The target is a putative nickel-responsive regulator from Thermoprotei.

Target sequence: MSARFSVSFPKHLLEELEKISRSEGISRSSLLQRAAEMYIVNTKWISSEGKVAGAIAIHYNHDVHGLEEKITDIQHEFMDVIISALHIHLTEKNCMLIIAVKGDAERIKHLMTSISKLHGIKTSSFCSISSDID

Starting minibinder sequence: HEYLEVIVRHRDEALAERVRRLIRRLQEQGIDDPLDLAAATAFALILQLPGGTAVEITITRRHN

Predicted structure:
Amino acid sequence: MSARFSVSFPKHLLEELEKISRSEGISRSSLLQRAAEMYIVNTKWISSEGKVAGAIAIHYNHDVHGLEEKITDIQHEFMDVIISALHIHLTEKNCMLIIAVKGDAERIKHLMTSISKLHGIKTSSFCSISSDID
Amino acid sequence: HEYLEVIVRHRDEALAERVRRLIRRLQEQGIDDPLDLAAATAFALILQLPGGTAVEITITRRHN
């Protein structure tokens, strides 16, 4: 059973969606359903239950004042779930941080959201290996 | 000459050296892109180490 509704999009976003719809040969409706499914799946990968393992990938601007200090402070707060923090200097201004994590899912979700809210974070994502590690 | 500088820090030096050896093995297998090396290392460590280990690794492309 399906339901219909209307949404308002910024013009530039709608134009990009239309381009993808045409180039991939899928309807606007189908494209939006797939995008929503991807978002829902990504949200559900960090369960509030049990143990998980995975990696948090964060792309940020090295030059944002105080950002690296704030990221470090957050990592210290969540050390119990951190296996490793891998800093990669892509260019003078662009850094990637990969945080390998294993532990309580709610703690890992809080770590991710705490970093993702910081000013200067360009993108962030989480790749789960398993939601059932025992 | 370009190379990847890999710095591993941990209070347990034996563990830091174990991680350095892992990274060298990955490089010897032909992984020479810094993001590929970091990703391979991260997932290898997830398989071997518990949460709370907190190993710090920095990967920087350098010139000689």
């Amino acid at each position: 059973m399906s339901a219909r509704f209307s949404v308002s999009f910024p013009k530039h976003l709608l134009e990009e969606l239309e381009k993808i719809s045409r180039s991939e040969g899928i309807s606007r409706s189908s494209l939006l359903q797939r995008a929503a499914e991807m978002y829902i799946v990504n949200t559900k990968w960090i369960s509030s239950e049990g143990k998980v393992a995975g990696a948090i990938a964060i792309h940020y601007n090295h030059d944002v004042h105080g950002l690296e200090e704030k990221i470090t402070d957050i990592q210290h707060e969540f050390m119990d779930v951190i296996i490793s923090a891998l800093h990669i200097h892509l260019t003078e201004k662009n850094c990637m941080l990969i945080i390998a994590v294993k532990g309580d899912a709610e703690r890992i979700k809080h770590l991710m959201t705490s970093i993702s809210k910081l000013h200067g974070i360009k993108t962030s994502s989480f790749c789960s290996i398993s939601s059932d590690i025992d | 000459h370009e190379y990847l500088e890999v710095i591993v820090r941990h209070r347990d030096e034996a563990l830091a050296e174990r991680v350095r050896r892992l990274i060298r093995r990955l490089q010897e297998q032909g992984i020479d892109d810094p993001l590929d090396l970091a990703a391979a290392t991260a997932f290898a460590l997830i398989l071997q180490l518990p949460g709370g280990t907190a190993v710090e690794i920095t990967i920087t492309r350098r010139h000689n």

All structures and outcomes described here are computed predictions, and none has been tested by experiment.

The first mutant is I46V/G51S. Binder Ile46, in the second helix, rests against target Gly54, Ile83, Ala100 and Ile129, while loop residue Gly51 only grazes the target near Asp80 and Lys102. In this model, the pair appears to leave binding about the same, and the parent sequence is kept. Val46 retains the packing except at target Gly54. Ser51 gains a hydrogen bond to the target's Asp80 backbone while binder Gly52 loses its own, so the changes may offset each other.

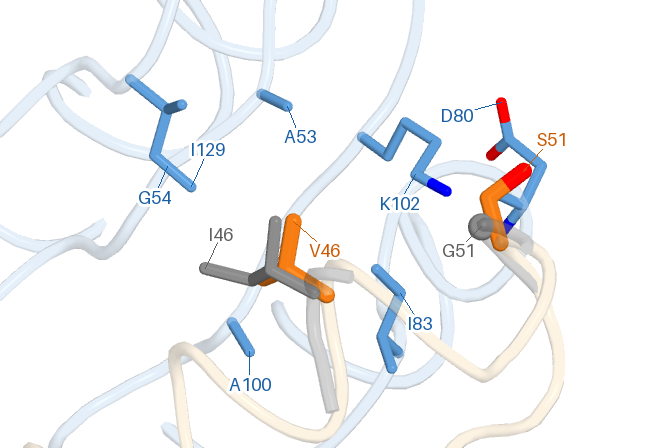
I46V/G51S near target Asp80, Ile83 and Ile129, with old side chains gray, new ones orange and target residues blue. These views use one predicted model apiece and draw its polar contacts as dashes; some don't hold up in repeat predictions, and the text doesn't count them.

A42Y enlarges a helical alanine that lightly touches target Leu86, Ile98 and Ala100. The mutation is predicted to be highly detrimental to binding. No reliable bound structure emerges, probably because the space between the helix and this hydrophobic patch cannot hold an aromatic ring.

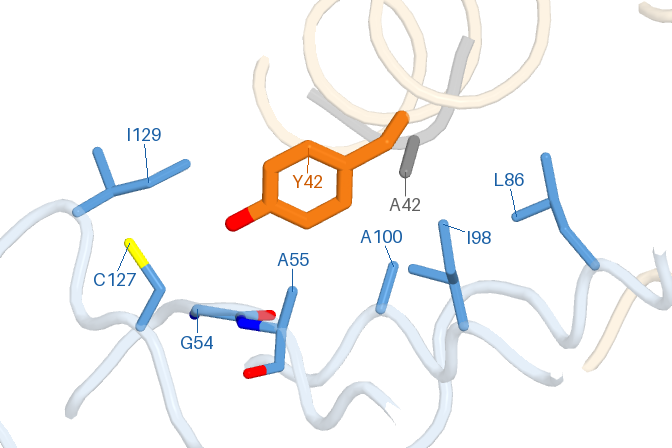
A42Y beside target Leu86, Ile98 and Ala100.

Q48E places a negative charge at a helical position that has no persistent contact with the target. Predicted binding after Q48E is stronger, and the mutant becomes the parent sequence. Glu48 makes no lasting contact either, so the contacts do not explain the gain.

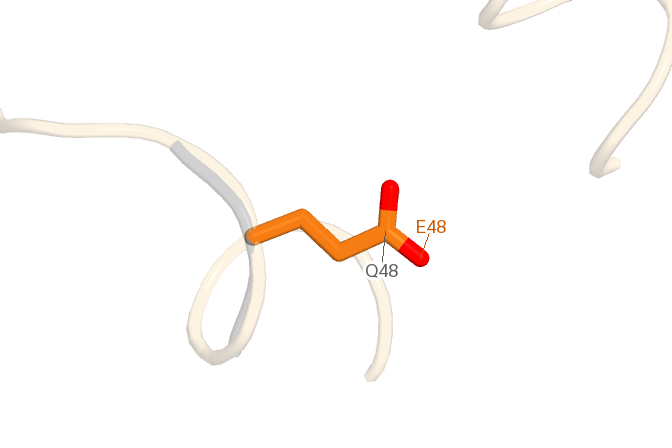
Q48E, with no target residue near enough to be drawn.

G51L/T53L alters the binder's loop, where Gly51 brushes the target and Thr53 forms a main-chain hydrogen bond with target Ile82. Modeling suggests that the binder loses much of its affinity. It can no longer be placed with confidence. The leucines may crowd or distort the loop, but their effects cannot be separated.

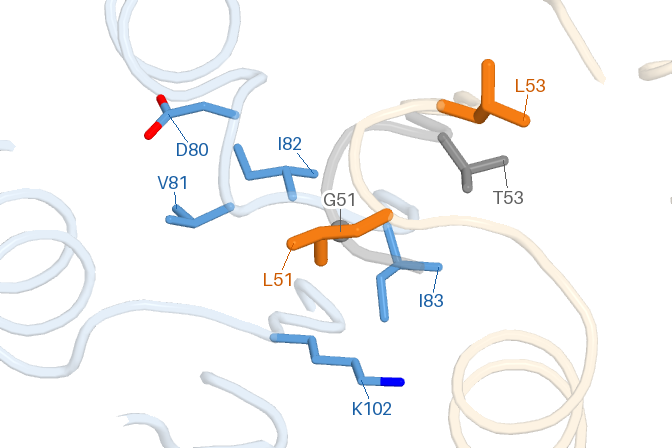
G51L/T53L near target Asp80, Ile82, Ile83 and Lys102.

T53S removes a methyl group from that same threonine, whose backbone pairs with target Ile82. Computed binding stays roughly where it was, and the mutation is not adopted. Ser53 keeps the hydrogen bond and also lies against target Ile83, suggesting that the methyl group is dispensable.

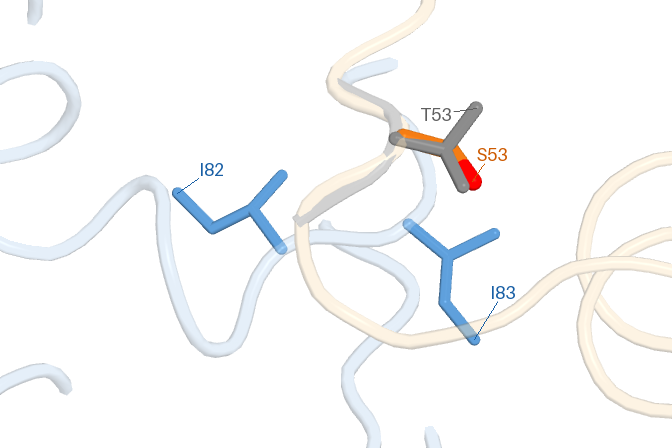
T53S beside target Ile82 and Ile83.

L49I changes a loop leucine that packs against target Ile83 and hydrogen bonds through its backbone to target Lys102. In this model, the mutation appears to leave the binder far worse at binding. Ile49 still meets Ile83, but the bond to Lys102 is gone. Branching closer to the main chain may shift the loop, even though the two side chains are equal in size.

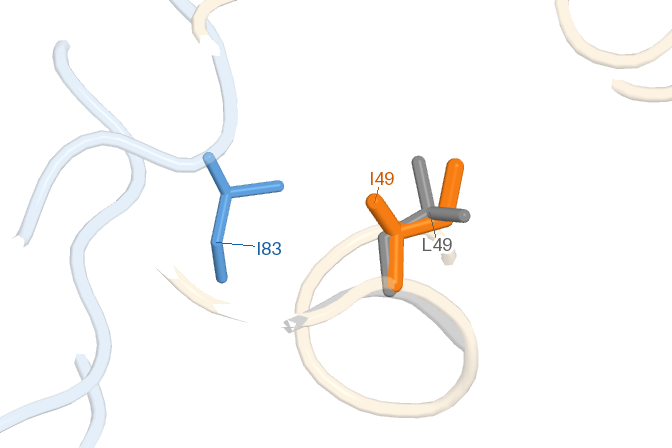
L49I against target Ile83.

A54F adds a ring to a loop residue held by main-chain hydrogen bonds to target Ile82 and Ile83. Applied to this binder, it is predicted to be beneficial, and it joins Q48E in the parent sequence. Phe54 preserves those bonds and now packs against target Gln75, His76, Met79 and Ile82. The gain probably comes from covering a helical surface that alanine is too short to reach.

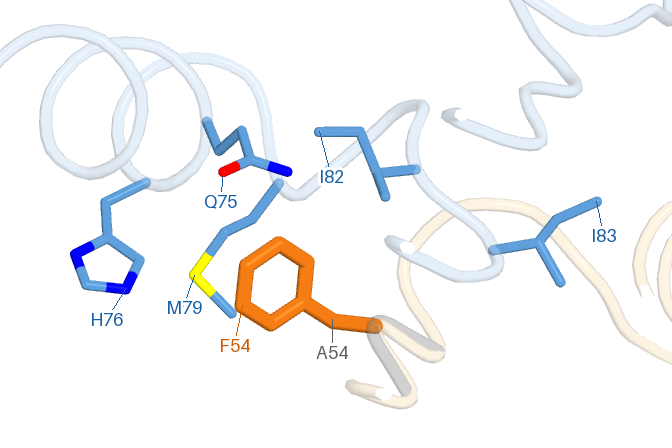
A54F among target Gln75, His76, Met79 and Ile82.

I46N substitutes an amide for the isoleucine lying against target Gly54, Ile83, Ala100 and Ile129. Binding is expected to be much weaker. Asn46 hydrogen bonds to the backbone of target Gly54 but loses the packing against Ala100. The new bond probably fails to repay the cost of taking a polar group out of water and into a largely nonpolar site.

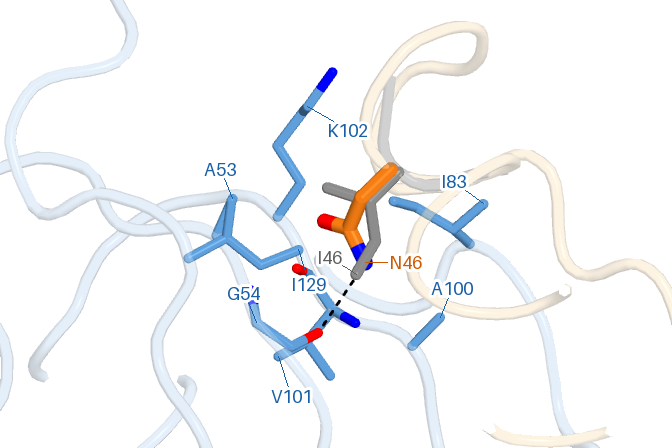
I46N among target Gly54, Ile83, Ala100 and Ile129.

T60V exchanges a hydroxyl for a methyl group on the binder's second strand, where Thr60 leans on target His89. Modeling suggests that the binder retains about the same affinity, and the parent sequence stands. Val60 makes the same contact, which seems to depend more on shape than on polarity.

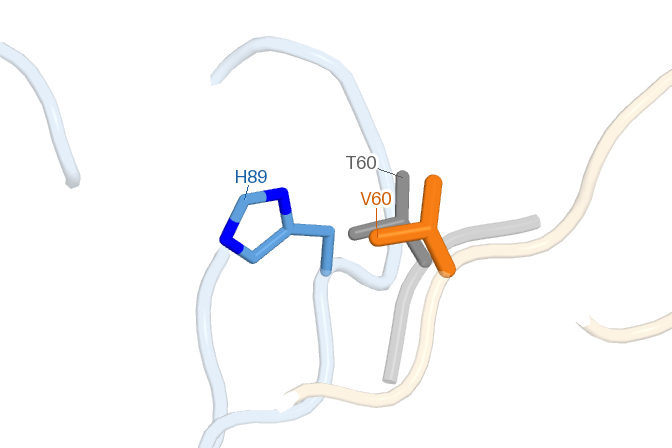
T60V beside target His89.

A42I/I57V enlarges the alanine near target Leu86, Ile98 and Ala100, and shortens a strand isoleucine that touches target Leu86 and pairs with the backbone of Ala85 and His87. Predicted binding goes down sharply. Val57 keeps its contacts and Ile42 packs against the patch, but binder Leu35 parts from target Ile88, and binder Ile46 from target Ile129. Bulk at position 42 may lever the helix away, consistent with A42Y, although I57V could contribute.

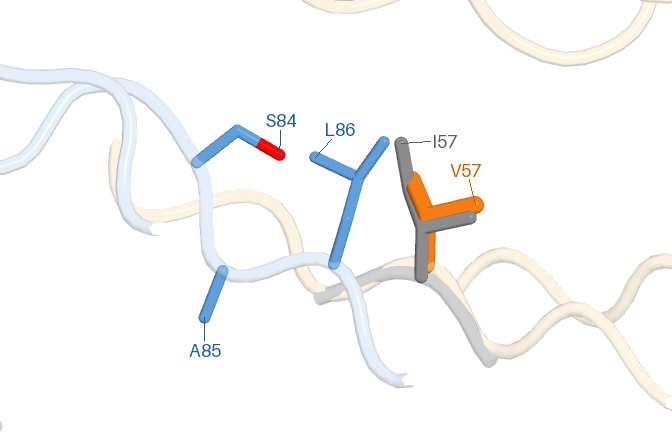
I57V beside target Ser84, Ala85 and Leu86.

G52F gives a side chain to the loop glycine whose backbone hydrogen bonds with target Met79, Asp80 and Ile82. In this model, the mutant appears to bind far less well. Phe52 merely rests against Asp80, those bonds disappear, and binder Thr53 loses its bond to target Ile82. The loop probably needs a conformation or a close approach that glycine allows and phenylalanine does not.

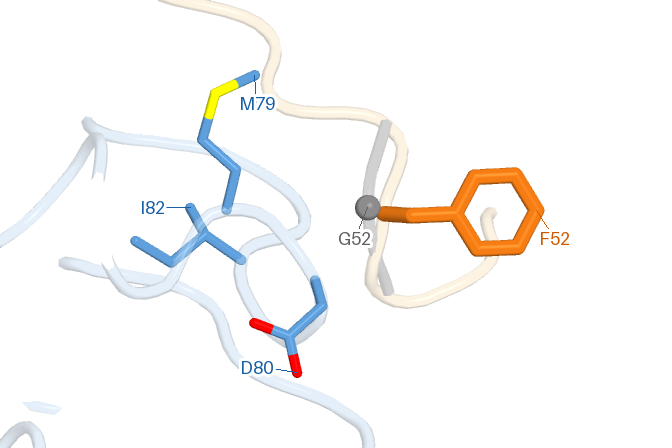
G52F near target Met79, Asp80 and Ile82.

F43R/T53S replaces a helical phenylalanine that touches target Ile129, along with the threonine paired with target Ile82. The combination is predicted to benefit binding, and both mutations enter the parent sequence. Arg43 has no stable target contact, while Ser53 again adds packing against target Ile83. The earlier neutrality of T53S hints that F43R matters, but neighboring Phe54 has since entered the binder, so the credit is uncertain. The contacts offer no clear explanation.

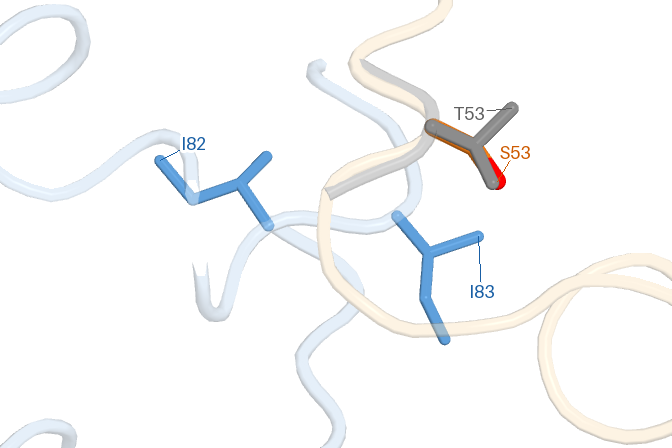
T53S next to target Ile82 and Ile83.

A39L extends a helical alanine that just reaches target Ile98. Modeled binding afterward is essentially the same, and the mutation is not retained. Leu39 packs against Ile98, but binder Leu35 loses its hold on target Ile88, Leu90 and Met96. One hydrophobic interaction seems to be traded for another.

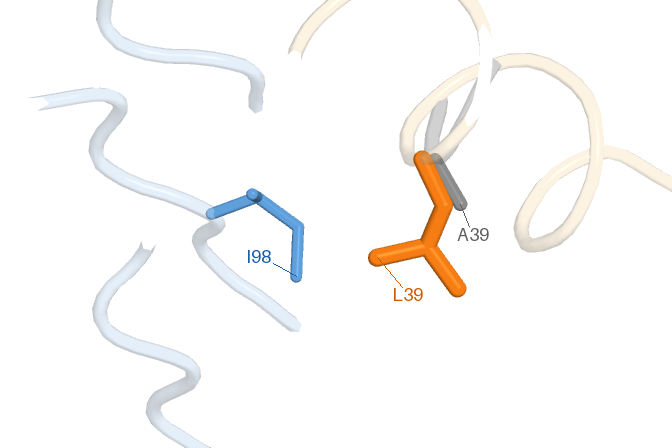
A39L beside target Ile98.

L35W/G51S changes the leucine that covers target Ile88, Leu90 and Met96, together with the glycine that skims target Asp80 and Lys102. Modeling suggests that affinity is roughly preserved, and the parent sequence is unchanged. Trp35 exchanges target Leu90 for Ile98. Ser51 again bonds to the Asp80 backbone, while binder Gly52 loses its bonds to target Met79 and Asp80. Contacts appear to be redistributed without net benefit.

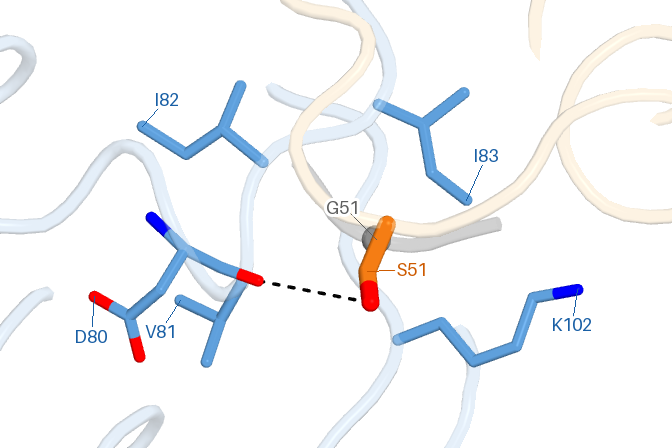
G51S near target Asp80, Val81 and Lys102.

I59D introduces a carboxylate into the strand, where Ile59 pairs with the backbone of target His87 and His89 and lies against Ile88. Computed binding falls steeply. No dependable complex is predicted. Aspartate is a poor strand former and is costly to bury beside a hydrophobic side chain, and either property could be responsible.

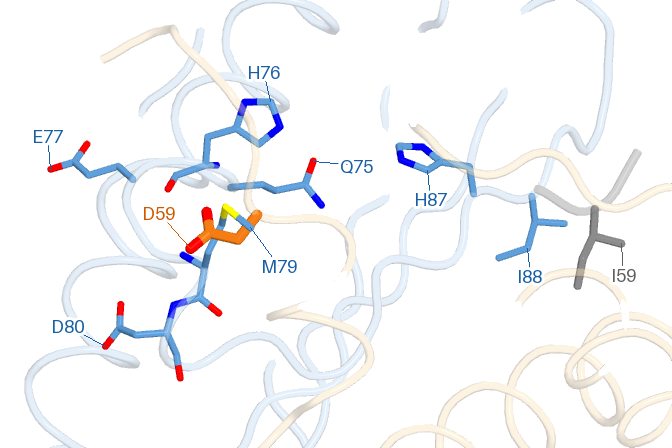
I59D laid onto the parent's pose, near target His87 and Ile88.

I46W/I59F makes two isoleucines aromatic, the first facing target Gly54, Ile83, Ala100 and Ile129, the second facing target Ile88. In this model, the pair appears to leave the binder much poorer at binding. Trp46 reaches target Ala53 but loses Gly54 and Ala100, whereas Phe59 keeps its contacts and adds target Leu86. Tryptophan may be too large for its site, though neither mutation is tested alone.

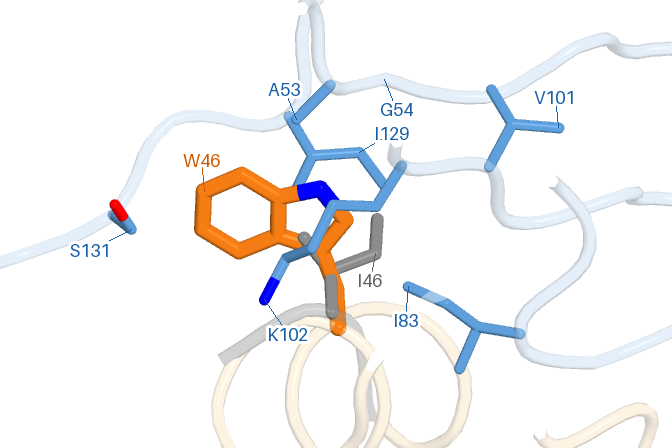
I46W among target Ala53, Gly54, Ile83 and Ile129.

A38E lengthens and charges a helical alanine that sits against target Ile88. It is predicted to be strongly detrimental. Glu38 contacts target Leu86, Ile88 and Ile98 and hydrogen bonds to the Ile98 backbone, yet binder Ile59 loses its bond to target His89, and Thr60 its packing there. Fitting a long, charged side chain onto this nonpolar surface probably pries the end of the strand loose.

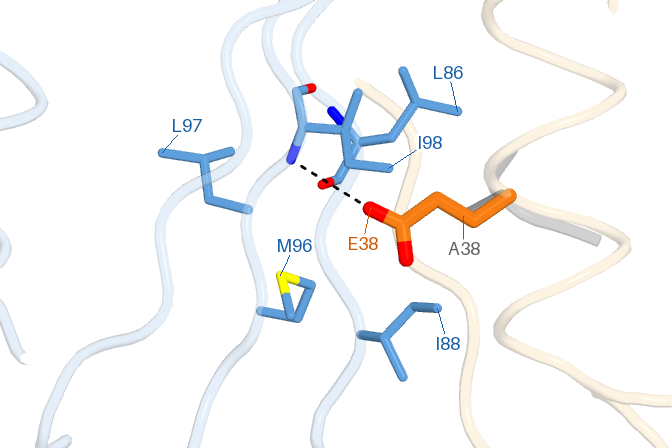
A38E among target Leu86, Ile88 and Ile98.

A38G/E56Q removes the methyl group that meets target Ile88 and neutralizes a strand glutamate in marginal contact with target Ala85. Predicted binding is far weaker. The binder has no well-defined position on the target. Glycine may both sacrifice packing and destabilize the helix, but a role for E56Q cannot be excluded.

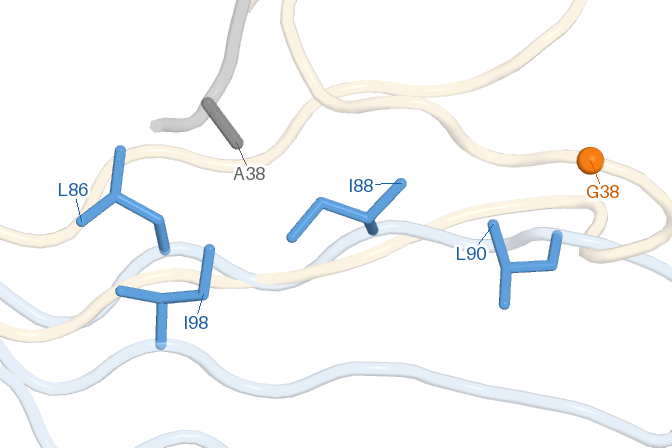
A38G laid onto the parent's pose, near target Leu86, Ile88 and Leu90.

I46S/P50F replaces the isoleucine seated on target Gly54, Ile83, Ala100 and Ile129, and a loop proline that lightly touches target Ile83 and Lys102. Modeling suggests a large loss of affinity. No trustworthy bound arrangement is found. Serine would leave the nonpolar site underfilled and losing proline could loosen the loop, so either mutation may be the cause.

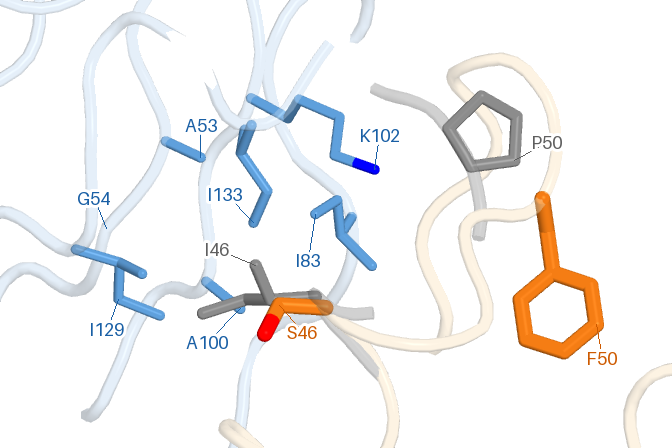
I46S/P50F laid onto the parent's pose, near target Ile83, Ala100, Lys102 and Ile129.

The best design overall carries F43R/Q48E/T53S/A54F. It is predicted to bind far better than the starting sequence, with a confidently modeled interface.

Final sequence: HEYLEVIVRHRDEALAERVRRLIRRLQEQGIDDPLDLAAATARALILELPGGSFVEITITRRHN

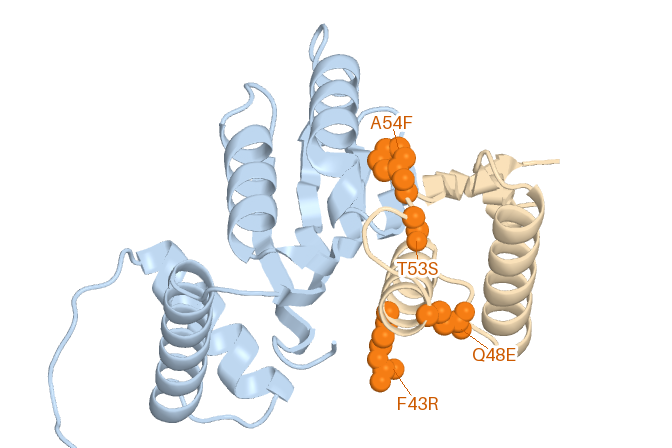
The final complex, with the target pale blue, the binder pale orange and the mutated side chains as orange spheres.

The predictions favor a binder whose loop and strand, at positions 52 to 55, 57 and 59, pair backbone to backbone with the target between Met79 and His89. Along this stretch they favor glycine at 52, serine or threonine at 53, and isoleucine at 59 against target Ile88, where aspartate should be avoided. Phenylalanine at 54 gives the most readily explained gain, reaching target Gln75, His76 and Met79. Position 60 accepts threonine or valine, whereas position 49 prefers leucine to isoleucine.

The binder's helix covers the target's hydrophobic face, and here the predictions favor close matching of size: alanine at 38 and 42, a medium aliphatic residue such as isoleucine or valine at 46, and a larger hydrophobic residue at 35. Bulk at 42, charge at 38 and polarity at 46 are best avoided, even when they create new contacts. Charged residues are better placed at 43 and 48, where they make no steady contact with the target.